The target is an ArnR1-like winged helix-turn-helix domain-containing protein from Candidatus Woesearchaeota.

Target sequence: MKLTLVQQLMLFSLGQYYEMLNQPLVETPLRLQTSKITFIELLLKAKILSKHERAIYKNLEDLEKKKLIAYENRMIRLTDLGLKELQRIRKEISQFNEIAIQFQRMEKPKRKLQTTLG

Starting minibinder: SAKNYSKKERKFLRKFVKNILKTVEEGIKALEKLAEHELSEELRKESLRFAEFFKGLAEAFKEFAKENGLDDLAKELEEAIKKLKEIIKKLQ

Predicted complex (target, then binder):
Amino acid sequence: MKLTLVQQLMLFSLGQYYEMLNQPLVETPLRLQTSKITFIELLLKAKILSKHERAIYKNLEDLEKKKLIAYENRMIRLTDLGLKELQRIRKEISQFNEIAIQFQRMEKPKRKLQTTLG
Amino acid sequence: SAKNYSKKERKFLRKFVKNILKTVEEGIKALEKLAEHELSEELRKESLRFAEFFKGLAEAFKEFAKENGLDDLAKELEEAIKKLKEIIKKLQ
């Protein structure tokens, strides 16, 4: 699925926010049950987009149309498809970070790196 | 200005911004190692794409940290942004 940089940032941030809410005291994951406007306020204050509140809502609407998020009582949650897309983003980040680690373990500096990303 | 968040909510917000900062810092470590070397065109372009992603996160959450009275974390995010700007300049 093709996402803009801003949409990737929004989805990733929502995923991290969601996981932090599910930081369990025990084994039971917590639902996203905070203030009805908490995550929307986070996005507005983060100004992930160019300071226009309408642009934030437009990109959230686009993510909803792509079925990556859903609204419940003025709160945002990931769908199953949204979770899969988030996992793809996280995997790409992890794979990128791993390239640097593998390079350091194998070779000295000053060698031209070959890409192994697909 | 600060919101009327509970003590538990404020602790959560700090933990959340710290999680974002850790993600950015791990990305910077990887980018700094790669920037020490000559990269293939393809890896250079991928490195630039990830640098922009991490810079976007840091910029957004620096502003968020400032708005929520997390000035120490906002400073760390600003330092991360400076490093990412230098890395992007090298990769271009």
């Amino acid at each position: 699925m093709k996402l803009t940089l801003v949409q990737q940032l929004m989805l990733f941030s929502l995923g991290q926010y969601y996981e932090m809410l599910n930081q369990p005291l025990v084994e039971t994951p917590l639902r996203l049950q905070t203030s009805k406007i908490t995550f929307i306020e986070l996005l507005l204050k983060a100004k992930i987009l160019s300071k226009h509140e309408r642009a934030i809502y437009k990109n959230l609407e686009d993510l909803e149309k792509k079925k990556l998020i859903a609204y419940e009582n003025r709160m945002i949650r990931l769908t199953d498809l949204g979770l899969k897309e988030l996992q793809r983003i996280r995997k790409e980040i992890s794979q990128f970070n791993e390239i640097a680690i593998q390079f350091q373990r194998m070779e000295k500096p000053k060698r031209k790196l070959q890409t192994t990303l697909g | 200005s600060a919101k009327n968040y509970s003590k538990k909510e404020r602790k959560f917000l700090r933990k959340f911004v710290k999680n974002i900062l850790k993600t950015v810092e791990e990305g910077i470590k990887a980018l700094e190692k790669l920037a020490e070397h000559e990269l293939s065109e393809e890896l250079r372009k991928e490195s630039l794409r990830f640098a922009e992603f991490f810079k976007g996160l840091a910029e957004a959450f620096k502003e968020f940290a400032k708005e929520n009275g997390l000035d120490d974390l906002a400073k760390e995010l600003e330092e991360a942004i400076k490093k990412l700007k230098e890395i992007i300049k090298k990769l271009q």

All structures and binding outcomes here come from computational prediction, not measurement.

The first trial makes K15->Y and F53->L in the binder. K15, in helix 1, touches target M20, while F53, in helix 2, lies among target L5, Q8, L9, F12 and I93. The pair is predicted to be severely damaging. Y15 still reaches M20, but L53 loses Q8 and F12, suggesting that leucine underfills this largely hydrophobic site.

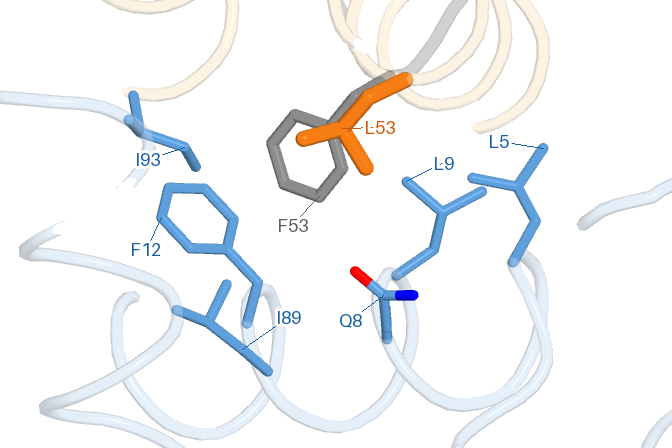
F53->L beside target L5, Q8, L9, F12 and I93, with the old side chain gray, the new one orange and the target blue. In every panel, a dashed line is a polar contact in that particular model; a bond that most other predictions lack is treated as absent in the text.

Again from the starting design, the next trial introduces K33->I and N68->F. K33 touches target Q104, and N68 has no lasting contact. These mutations are expected to enhance affinity, and both enter the current lead. I33 adds target A100 and F103, F68 reaches target I37 and L42, and binder E67 gains a salt bridge to target K45. Extra hydrophobic burial probably helps, though neither mutation is tested alone.

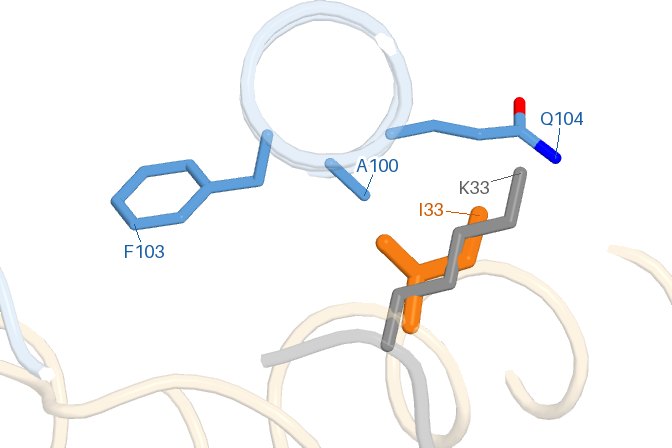
K33->I with target A100, F103 and Q104.

I20->L alters a neighbor of target Q16, and F50->S replaces a ring resting against target E92, I93 and F96. The complex is predicted to be strongly destabilized relative to the current lead. L20 adds target F12, whereas S50 retains only F96. Removing the ring plausibly leaves a gap that nearby contact shifts cannot fill.

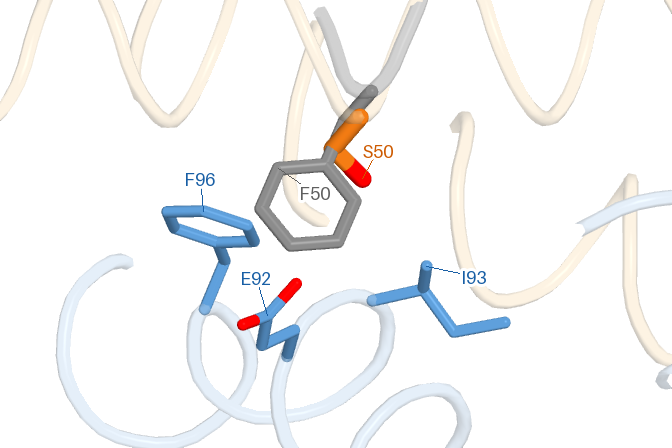
F50->S with target E92, I93 and F96.

Y5->M and N19->Q follow. Y5, in a loop, touches target I37, while N19 hydrogen-bonds to target Q16 and meets M20. Both are predicted to be tolerated, and the current lead stands. Q19 preserves the amide's interactions, and M5 lets go of I37, a contact that seems dispensable.

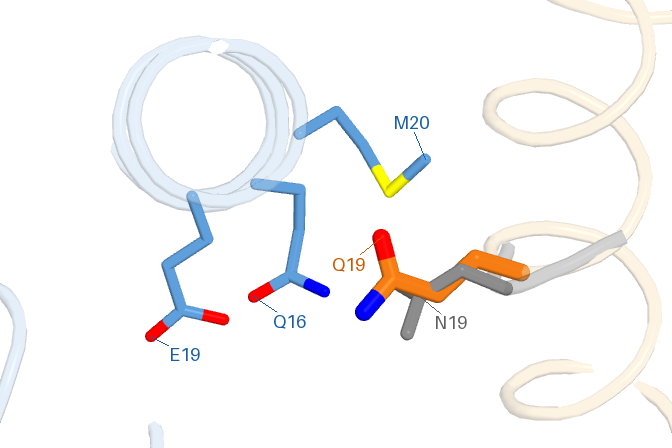
N19->Q with target Q16, E19 and M20.

The next trial combines E9->S, at a residue grazing target K36, with E38->W, at a loop residue brushing target F103, R111 and K112. Little change in affinity is expected, and neither is kept. S9 makes no persistent contact. W38 meets target R111 and L113, a gain perhaps offset as binder Y5 and I33 lose contacts.

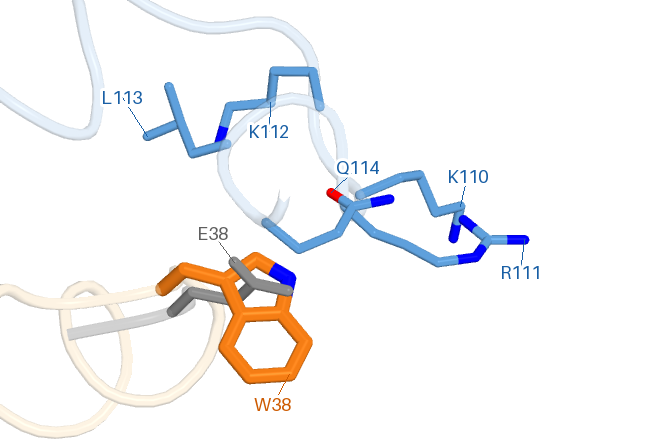
E38->W with target R111, K112 and L113.

L13->R and L39->S replace leucines touching target I37 and F103, respectively. The pair is predicted to be tolerated but is not carried forward. Neither new residue engages the target, so these leucine contacts appear peripheral.

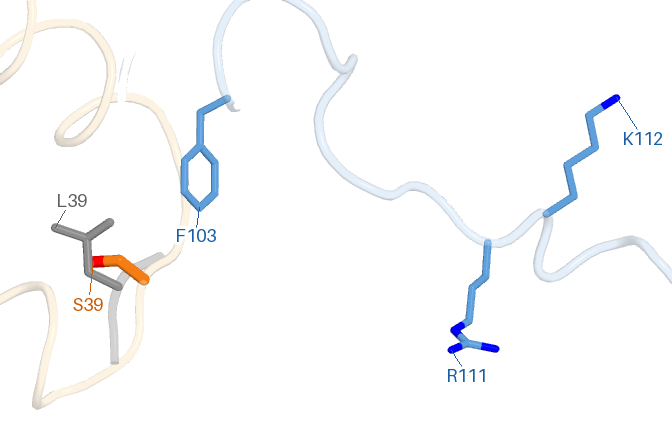
L39->S with target F103, R111 and K112.

Helix 2 then receives E42->H, S47->V, F54->K and F61->Y. E42 has no regular partner, while S47 touches target F96, F54 target I93, and F61 target S13. The set is expected to reduce affinity. H42 stays unengaged, V47 keeps F96, and Y61 hydrogen-bonds to S13. K54 only skims I93, which binder F53 also loses. A charge beside this hydrophobic patch may be responsible, but its effect is not isolated.

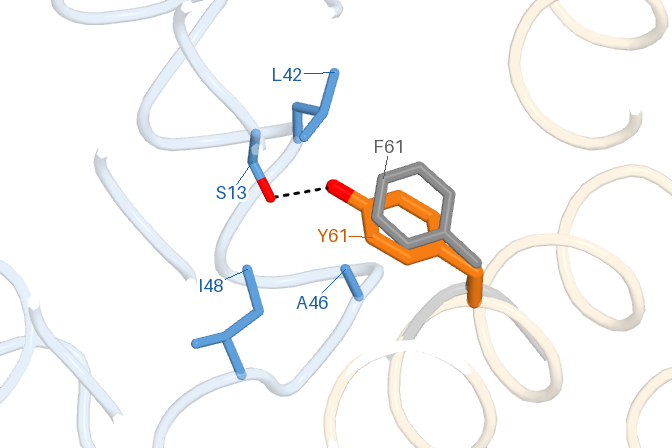
F61->Y with target S13, L42, A46 and I48.

L13->I changes the leucine beside target I37, and F53->R the ring surrounded by target L5, Q8, L9, F12 and I93. Strong destabilization of the complex is predicted. I13 disengages. R53 keeps L5, hydrogen-bonds to Q8 and forms a salt bridge with target E92, but these polar gains apparently cannot replace the lost hydrophobic packing.

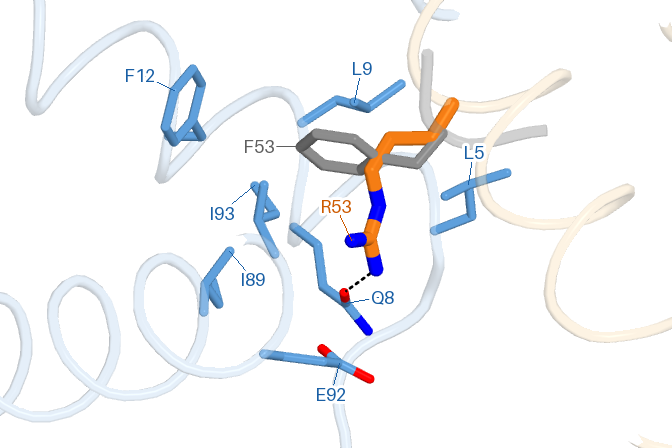
F53->R with target L5, Q8, L9, F12, E92 and I93.

Another trial pairs F53->R, at that same site, with E59->Q, at a residue lacking stable target contacts. This combination is predicted to be damaging. Q59 remains unengaged, while R53 touches L5 and pairs with target E92, which binder R49 relinquishes. The mutation shared with the previous trial is the likely cause, although the contacts do not clearly explain the smaller penalty here.

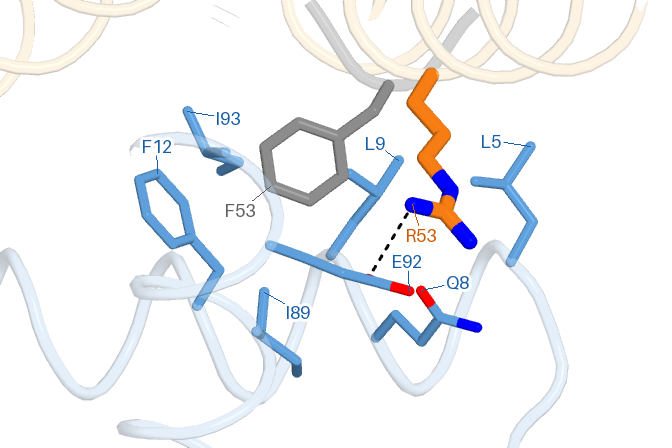
F53->R with target L5, L9, F12, E92 and I93.

N4->K affects a loop residue with no consistent partner, and L57->F a helix 2 residue against target L9 and F12. Affinity is expected to fall sharply. K4 makes no lasting contact, and F57 keeps both partners, but binder F61 loses target S13. The larger ring may crowd its neighbor one helical turn away.

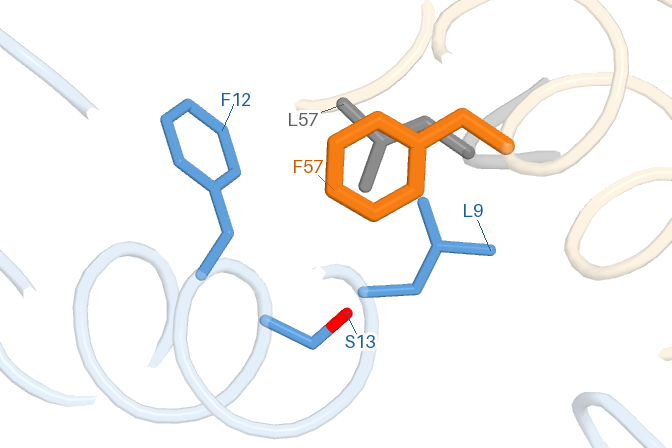
L57->F with target L9, F12 and S13.

F50->V and F61->Q remove rings that touch, respectively, target E92, I93 and F96, and target S13. The mutations are predicted to destabilize the complex. V50 holds only F96, and Q61 detaches. Target E92 also loses its salt bridge to binder R49 and sits near the like-charged binder E46. As with serine, position 50 seems underfilled, though Q61 may contribute.

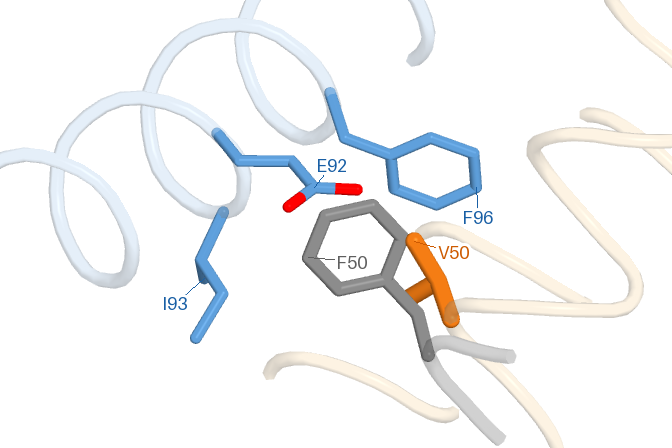
F50->V with target E92, I93 and F96.

T23->M, I33->Q, E36->V and F53->S arrive together. T23 touches target F12, I33 meets target A100, F103 and Q104, E36 grazes target P109, and F53 occupies the site around target L9. The set is predicted to be highly damaging. No reliable binding arrangement emerges, so new contacts cannot be assigned. Earlier trials make the loss of F53 a plausible contributor.

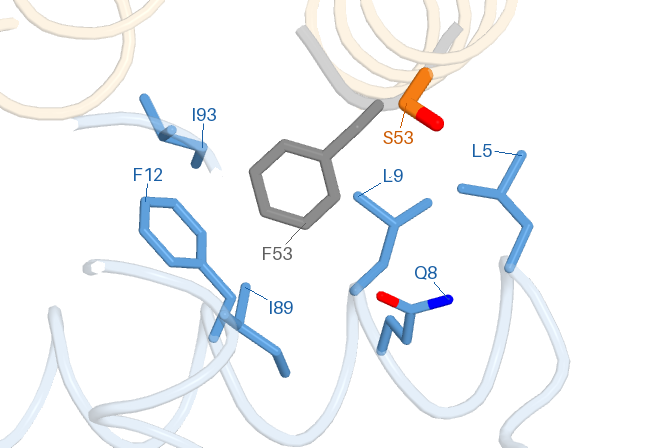
F53->S with target L5, Q8, L9, F12 and I93.

Next come L13->Y, beside target I37, and E59->P, at a helix 2 position without a regular target partner. Their predicted effect is neutral, leaving the current lead in place. Y13 just reaches target Y17, and P59 stays unengaged. Proline often disrupts helices, and the contacts do not show why it is accommodated here.

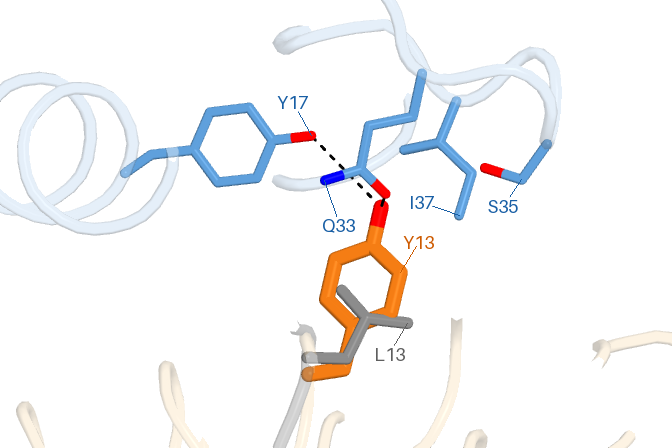
L13->Y with target Y17, Q33, S35 and I37.

F16->Y modifies a ring lying against target Q16, Y17 and M20, while I33->R replaces the contact with target A100, F103 and Q104. Affinity is expected to stay about the same, and neither is adopted. Y16 keeps its partners and adds a hydrogen bond to the target S13 backbone. R33 retains only Q104 and approaches the positively charged target K108, so a gain and a loss may cancel.

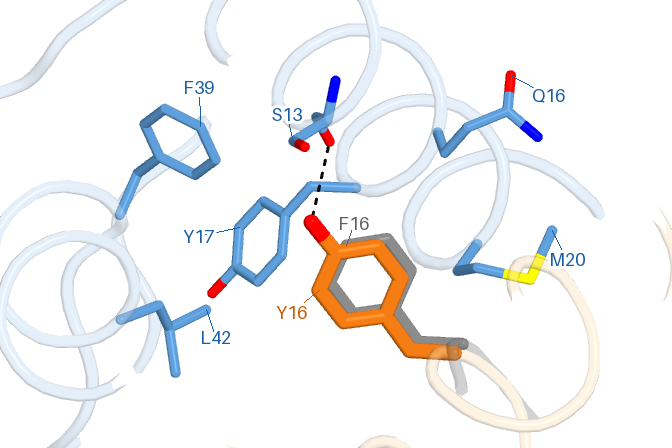
F16->Y with target S13, Q16, Y17 and M20.

I33->W and F53->Y alter the residues facing target A100, F103 and Q104, and target L5, Q8, L9, F12 and I93. Together they are predicted to destabilize the complex greatly. W33 loses A100, and binder N19, A30 and L34 shed contacts. Y53 keeps all its partners, so contacts alone give an incomplete explanation. A buried hydroxyl or tryptophan's bulk could be responsible.

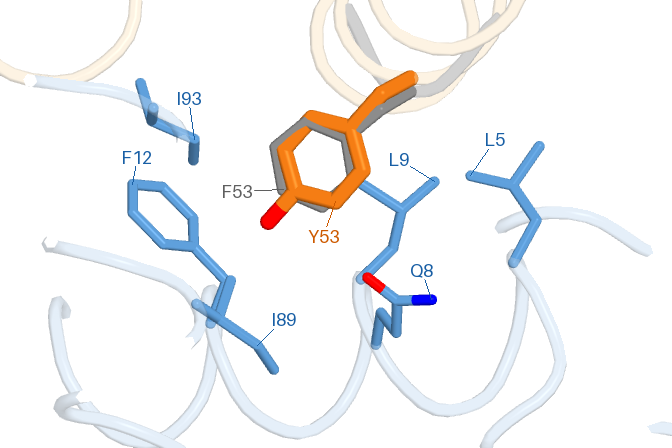
F53->Y with target L5, Q8, L9, F12 and I93.

The following trial makes K8->A, K15->R, F16->Y and R49->K. K8 has no persistent partner, K15 touches target M20, F16 meets target Q16, Y17 and M20, and R49 forms a salt bridge with target E92. The set is predicted to be advantageous, and all four join the current lead. A8 remains unengaged, R15 shifts to target Q23, and K49 only brushes E92. Y16 again hydrogen-bonds to the target S13 backbone and also reaches target L42. This bond may help, but no trial isolates it.

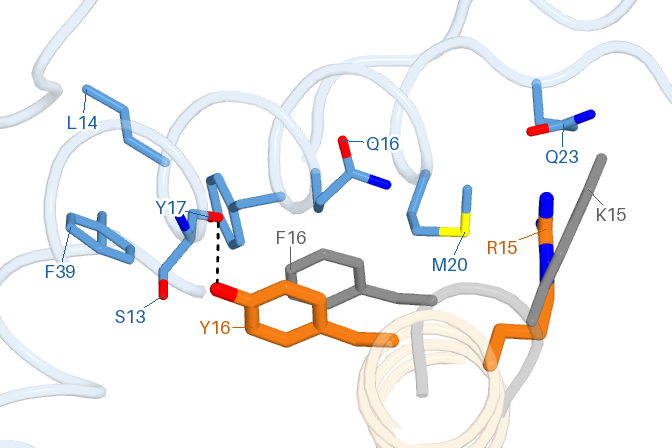
F16->Y and K15->R with target S13, Q16, Y17, M20 and Q23.

G27->P changes a helix 1 glycine grazing target N97, and F53->M the ring among target L5, Q8, L9, F12 and I93. A large reduction in affinity is expected. P27 skims target I93 and N97, M53 keeps only L5 and L9, and binder E9, A30 and I33 lose contacts. Both helix distortion and a poorly filled site are plausible causes.

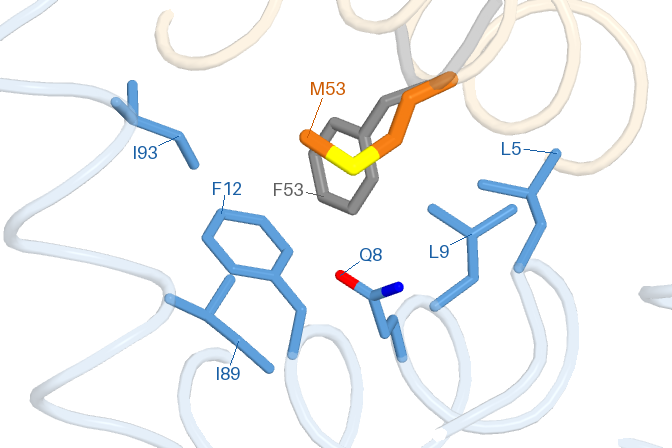
F53->M with target L5, Q8, L9, F12 and I93.

The best design overall carries K8->A, K15->R, F16->Y, K33->I, R49->K and N68->F, and is predicted, with a confidently modelled interface, to bind better than the starting design.

Final sequence: SAKNYSKAERKFLRRYVKNILKTVEEGIKALEILAEHELSEELRKESLKFAEFFKGLAEAFKEFAKEFGLDDLAKELEEAIKKLKEIIKKLQ

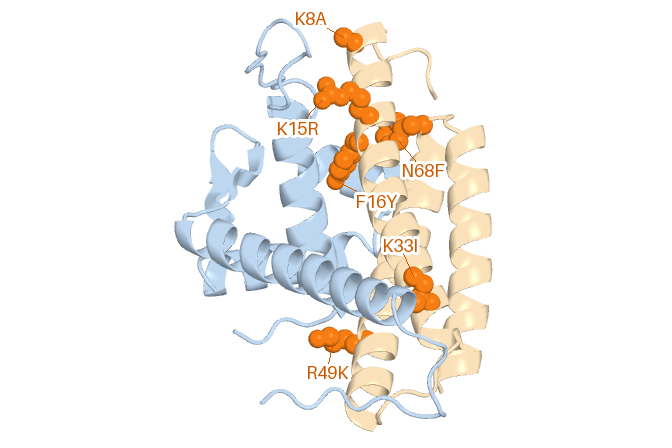
The final complex, with the target pale blue, the binder pale orange and side chains differing from the start as orange spheres.

The predictions favor a hydrophobic helix 2 face: binder F53 among target L5, L9, F12 and I93, binder F50 against target I93 and F96, and binder L57 against target L9 and F12, supported by binder F54 and F61. Around it, they favor binder I33 near target A100, binder F68 near target L42, and binder Y16 hydrogen-bonded to the target S13 backbone, although each arrives with other mutations. Binder position 19 accepts either amide, while positions 5, 9, 13, 38, 39 and 59 appear permissive. The predictions argue against replacing F53, even with tyrosine or a salt-bridging arginine, and more tentatively against shrinking F50, enlarging L57, or placing a charge at 54 or proline at 27.